Interviewer: How can a small helical binder cover a greasy patch while accommodating the charged side chains around it? That is the problem posed by this PTS EIIA type-2 domain-containing protein.

The target sequence is: MTQVIYEELLIIQSKAQTKRQILKELTKLMTDKGVITDTESFLDDVYQREAEGATGIGQGIAIPHGKSPSVRQTVIAAATLADPIPWETLDDRPVEIVILFAVQEGDKNKGHLQLLQKIAVLLARERFIKELKKAASIEELYILLTQND

The starting binder, 93 residues long, is: SEQEELMEEFFEVGEELLDAVEDGESEEYIDELADEALDILKKMIDASENGVLAGPIAALGFLLNPLYPINPELAKRIEKEYKEMVKEYEANN

Backbone model:
């Protein structure tokens, strides 16, 4: 399986105070790694998708998406936030964990859906959510996100 | 596990729903697929333990995100019915 999660794309205790700030931080990590070639184009797609539907899934977690020709490979970037921030959510609670999906334009829906399904399965587990909120290091967050069922 | 099986079914029906909307299938067929997706979602919510709904909610978000630009009225209907399911779950648990 192609690697989609990298320690270089993870942040622990980000000091971002707004949705825009954390999305920019995570996208910069992807641009710095070379997996995204056009930061502004990708961010515009993410913002458009945010305006079209809620990505705050509740319990302090948001799962924003971007799909763009500027994405060279499908990856996940993730952050824990030092302080919960405002985000449009289904349970009206602020967000403290952001999992940003960058999807390569040429990927067929099957590959993209398999990644989303895996993350959704993990999020169905109470222990996974508790451990995400307690993650204290990039290594710990990486291990949580790359675990198998 | 029951959640994994329901999640697989939800994604399969969700993909078929998105294809049906893009292909311009009948409203009756599209509504049937939406109802099926919502039924599976309700089963996932009802099977959730200790008030942990992030998995079912994530699955719904993955459907609504691509649905909104191509059929916003359907997306809003699905979201409204989901919110009602969550309120019912919370009232009973």
């Amino acid at each position: 399986m192609t690697q989609v999660i990298y320690e270089e794309l993870l942040i622990i205790q980000s000091k971002a105070q707004t949705k825009r700030q954390i999305l920019k931080e995570l996208t910069k990590l992807m641009t710095d790694k070379g997996v995204i070639t056009d930061t502004e184009s990708f961010l515009d797609d993410v913002y458009q998708r945010e305006a079209e539907g809620a990505t705050g899934i509740g319990q302090g977690i948001a799962i924003p998406h971007g799909k763009s020709p500027s994405v060279r490979q499908t990856v996940i970037a993730a952050a824990t936030l030092a302080d919960p921030i405002p985000w449009e959510t289904l349970d009206d609670r602020p967000v403290e964990i952001v999992i940003l999906f960058a999807v390569q334009e040429g990927d067929k829906n099957k590959g993209h859906l398999q990644l989303l399904q895996k993350i959704a399965v993990l999020l169905a587990r109470e222990r996974f959510i508790k451990e995400l909120k307690k993650a204290a290091s990039i290594e710990e967050l990486y291990i949580l996100l790359t675990q198998n069922d | 596990s029951e959640q994994e099986e329901l999640m697989e079914e939800f994604f399969e029906v969700g993909e078929e729903l998105l294809d049906a909307v893009e292909d311009g299938e009948s409203e009756e067929y599209i509504d049937e697929l939406a109802d099926e997706a919502l039924d599976i979602l309700k089963k996932m919510i009802d099977a959730s333990e200790n008030g942990v709904l992030a998995g079912p909610i994530a699955a719904l978000g993955f459907l609504l995100n691509p649905l909104y630009p191509i059929n916003p009225e359907l997306a809003k209907r699905i979201e409204k019915e989901y919110k009602e399911m969550v309120k019912e779950y919370e009232a009973n648990n």

Designer: The binder's first and third helices meet the target's L113, L116, A120 and V121, with polar contacts nearby. All structures and outcomes here are computed rather than measured. Each variant is one edit to the running best binder.

Interviewer: Does N to H at position 50 make a weaker or stronger partner?

Designer: Apparently neither, in the prediction. The binder's loop residue N50 hydrogen-bonds to the target's E126, whereas histidine finds no steady contact. That bond seems dispensable, though new packing elsewhere may compensate.

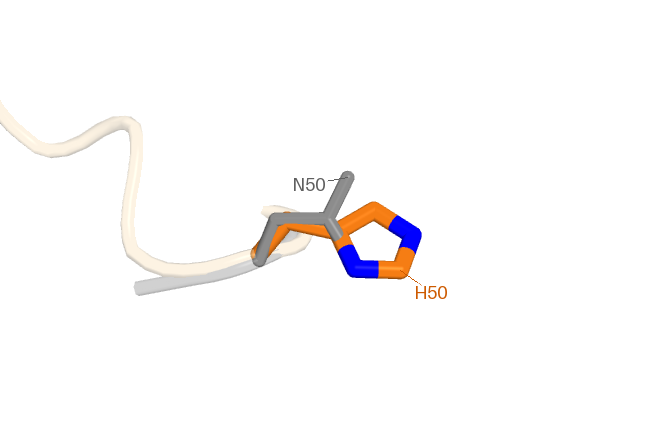
N to H at position 50, with no target residue near enough to draw; close-ups show old side chains gray, new ones orange and target residues blue. Throughout, dashed lines are the polar contacts of just the one model drawn; the description keeps to bonds found in a majority of the models.

Interviewer: Does E to Y at position 15 improve, impair or maintain binding?

Designer: It likely maintains it. Both side chains lie against the target's L113 from the first helix, while the binder's F11 loses its contact with that leucine. The ring brings no predicted advantage, so glutamate stays.

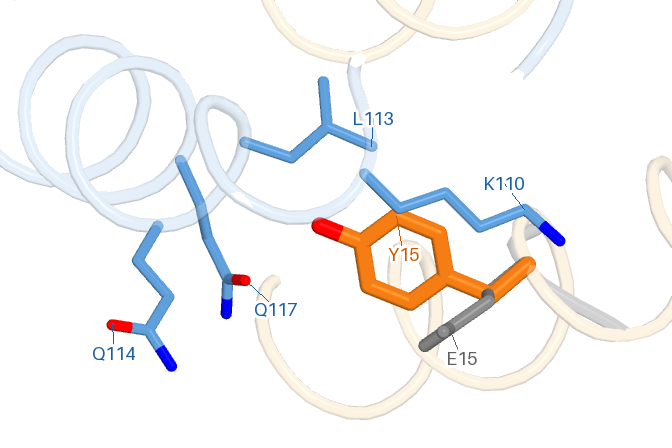
E to Y at position 15, with the target's K110, L113, Q114 and Q117.

Interviewer: Where does G to M at position 55 stand against the running best?

Designer: Behind it, by prediction. G55, in the third helix, makes a backbone-to-backbone hydrogen bond with the target's L123. So close an approach may leave no room for a side chain, but the methionine variant cannot be placed reliably, so its contacts are unknown.

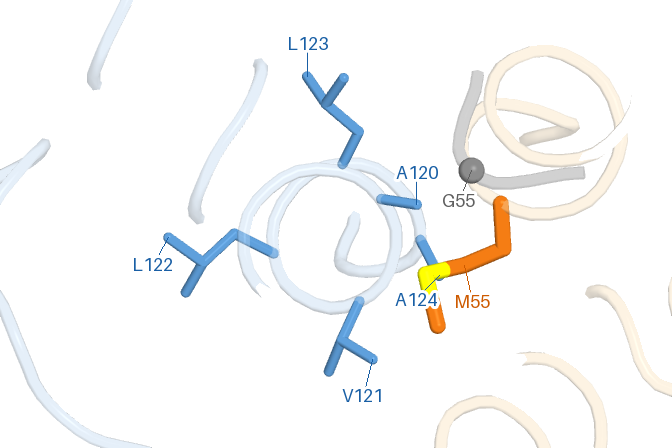
G to M at position 55, overlaid on the earlier pose beside target residues A120 to A124.

Interviewer: Suppose I introduce V to N at position 52. What happens to binding?

Designer: Predicted binding increases, and this becomes the running best. The loop valine rests against the target's E126, whereas asparagine hydrogen-bonds to the target's Q59 and the backbone of A124. An amide probably suits these polar groups better than a hydrocarbon does.

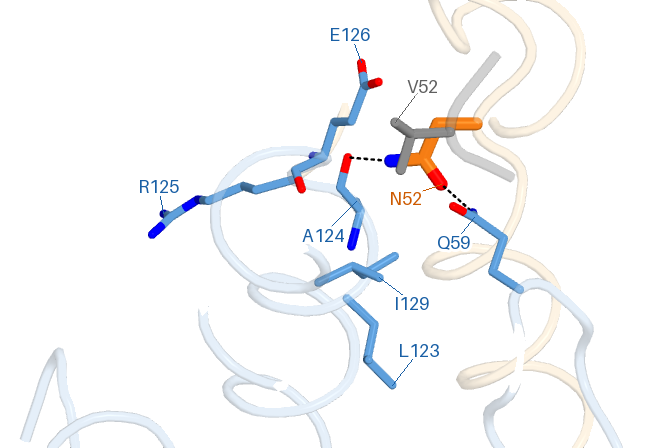
V to N at position 52, with the target's Q59, A124, E126 and their neighbors.

Interviewer: If I skip I to E at position 57, do I miss a better binder?

Designer: Yes, it is predicted to bind far better, and it is carried forward. The binder's isoleucine, in the third helix, contacts the target's own I57 and L90. Glutamate instead sits near the target's D91, a like charge, which hardly explains a gain. But the pose shifts: the binder's F11 reaches the target's V121, L18 reaches L113, and N52 bonds to E126, while E4 and M7 lose contacts. Perhaps removing isoleucine allows a better fit.

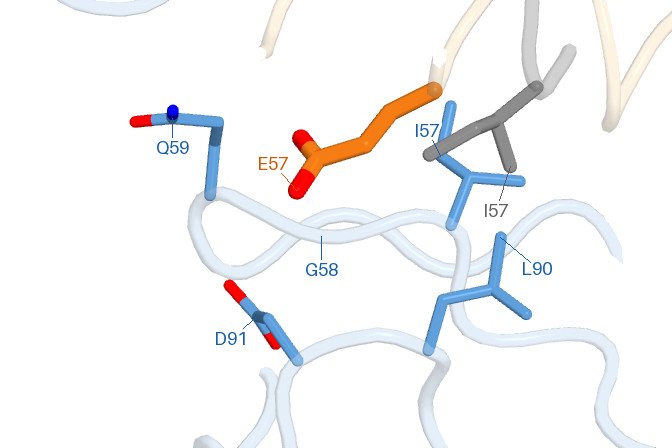
I to E at position 57, with the target's I57, Q59, L90 and D91.

Interviewer: Is binding lost with E to G at that same position 57?

Designer: No, the prediction shows a large gain, making this the running best. Glycine only grazes the target's I57 and L90, and the charge near D91 is gone. The pose shifts again, giving up those three new contacts, but the binder's E4 and M7 regain the target's V121, and E4 its salt bridge with R125. I infer that this spot prefers neither bulk nor negative charge.

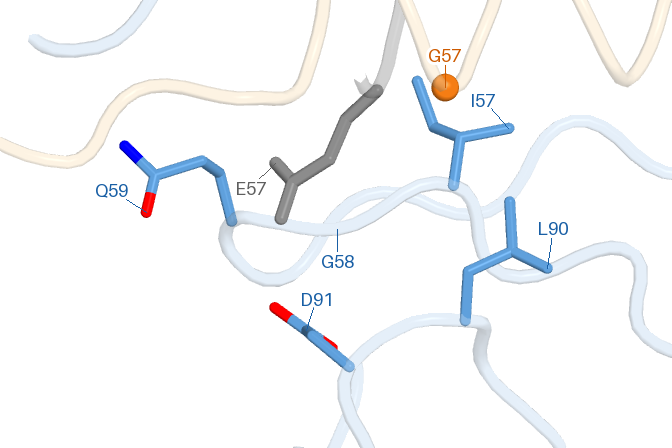
E to G at position 57, with the target's I57, Q59, L90 and D91.

Interviewer: Is the variant with Y to M at position 82 a weaker or stronger partner?

Designer: Weaker, the prediction suggests. Both residues meet the target's L90 from the fourth helix, but the binder's Y68 loses touch with the target's G53. A broad, rigid ring may support this side of the interface better than a flexible chain.

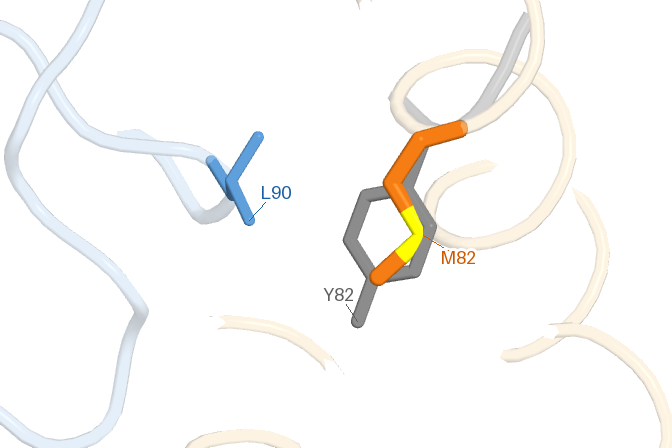
Y to M at position 82, with the target's L90.

Interviewer: What is your estimate for D to E at position 19?

Designer: It likely maintains binding. D19, in the first helix, forms a salt bridge with the target's K110. The longer glutamate keeps the charge but has no lasting contact, at no apparent cost. Aspartate stays.

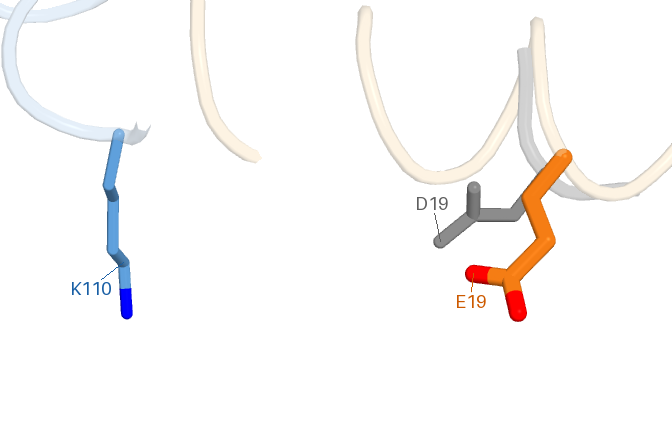
D to E at position 19, with the target's K110.

Interviewer: And where does D to K at position 19 stand?

Designer: Level with the running best, as modelled, so it is not adopted. Lysine also loses the bridge to the target's K110 and finds no stable partner. Since even charge reversal is tolerated, that bridge probably contributes little, as is common for ion pairs exposed to water.

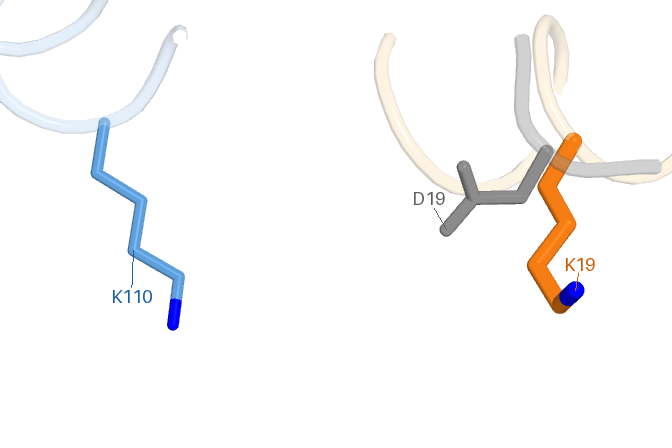
D to K at position 19, with the target's K110.

Interviewer: What happens to binding with F to Q at position 11?

Designer: Predicted binding falls sharply. From the first helix, phenylalanine spans the target's L113, L116, Q117 and A120. Glutamine keeps only Q117, presumably leaving the nonpolar patch poorly covered.

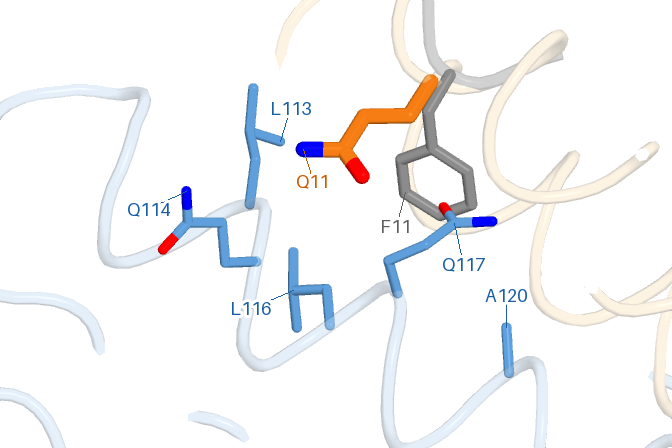
F to Q at position 11, with the target's L113, L116, Q117 and A120.

Interviewer: Would dropping N to G at position 50 mean missing a better binder?

Designer: No, it is expected to bind about the same. Asparagine lies against the target's E126 and hydrogen-bonds to it, while glycine scarcely reaches it. As with histidine, the bond appears optional. N50 remains.

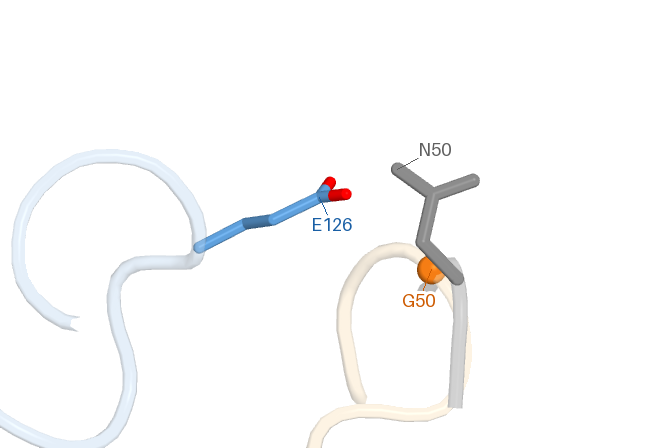
N to G at position 50, with the target's E126.

Interviewer: Is binding lost with F to M at position 62?

Designer: Yes, predicted binding declines steeply. The ring, on the third helix, nestles against the target's I63, F101, L116 and I119. Methionine keeps the last two and adds A120, but misses the strand residues I63 and F101. The binder's F11 also loses the target's L116, and new contacts elsewhere do not make up the loss. Ring shape seems to matter beyond greasiness.

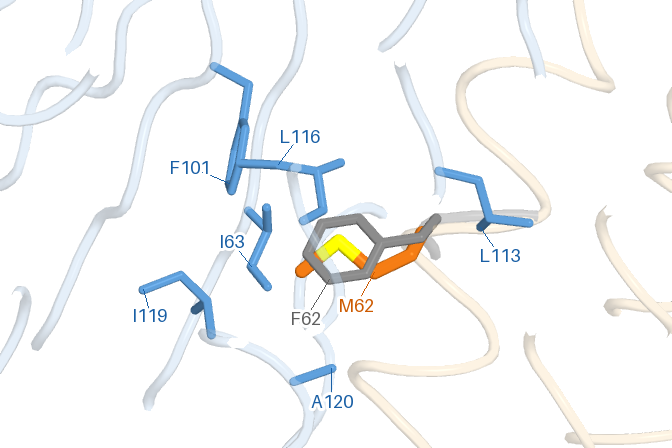
F to M at position 62, with the target's I63, F101, L116, I119 and A120.

Interviewer: Does N to S at position 65 give a weaker or stronger partner?

Designer: Much weaker, in the prediction. This third-helix asparagine hydrogen-bonds to the target's R49 and leans on H65. Serine touches and bonds to both, so local contacts do not explain the drop. The binder's E79 does lose the target's G53, hinting that the shorter side chain alters the fit.

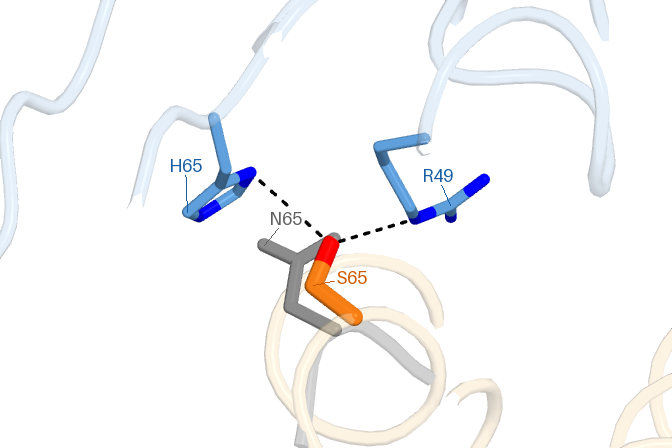
N to S at position 65, with the target's R49 and H65.

Interviewer: Does F to T at position 11 improve, impair or maintain binding?

Designer: It likely impairs it severely. Threonine keeps the target's L113 and hydrogen-bonds to Q117, but loses the ring's contacts with L116 and A120. Glutamine loses those too, suggesting that a polar group cannot replace broad nonpolar coverage.

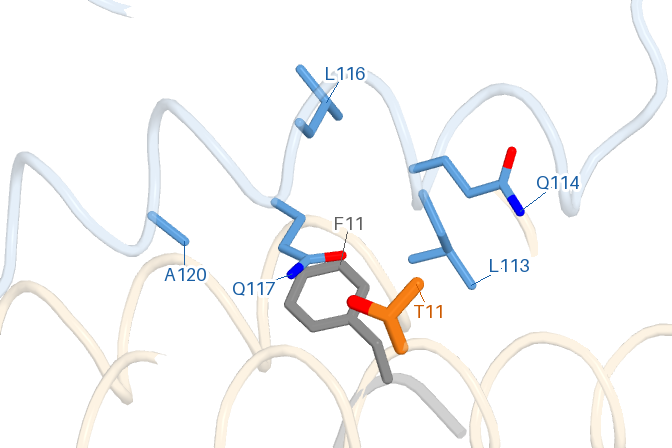
F to T at position 11, with the target's L113, L116, Q117 and A120.

Interviewer: Where does M to E at position 7 stand?

Designer: Far behind the running best, as computed. Both side chains reach from the first helix to the target's A120 and V121, but glutamate probably pays to shed water against that nonpolar surface. The binder's D19 also loses its bridge to the target's K110, though the position 19 variants suggest this matters little.

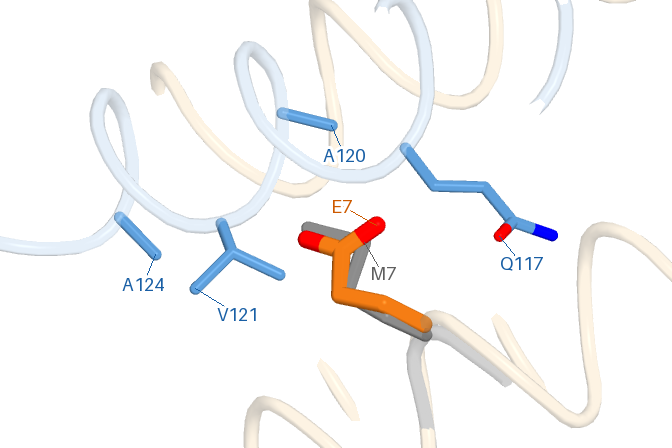
M to E at position 7, with the target's Q117, A120, V121 and A124.

Interviewer: Which design is best overall?

Designer: The one combining V to N at position 52 with I to G at position 57, reached through glutamate. It is predicted to bind far better than the start, with a confidently modelled interface.

Its sequence is: SEQEELMEEFFEVGEELLDAVEDGESEEYIDELADEALDILKKMIDASENGNLAGPGAALGFLLNPLYPINPELAKRIEKEYKEMVKEYEANN

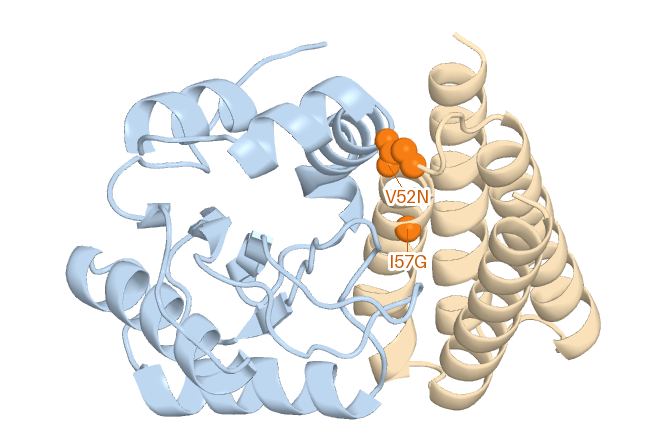
The final complex, target pale blue and binder pale orange, with side chains that differ from the start as orange spheres.

Interviewer: So what does this target want from a binder?

Designer: The predictions favor a nonpolar core: the binder's M7 on the target's A120 and V121, F11 across L113 and L116, and F62 reaching I63 and F101. Around it, they favor the binder's N52 bonding to the target backbone at L123 and A124, N65 meeting R49, Y82 against L90, and glycine at positions 55 and 57. Binder positions 15, 19 and 50 tolerate the replacements considered. The things to avoid, by these predictions, are polar side chains at 7 or 11, methionine in place of the rings at 62 or 82, serine at 65, and bulk at 55 or 57.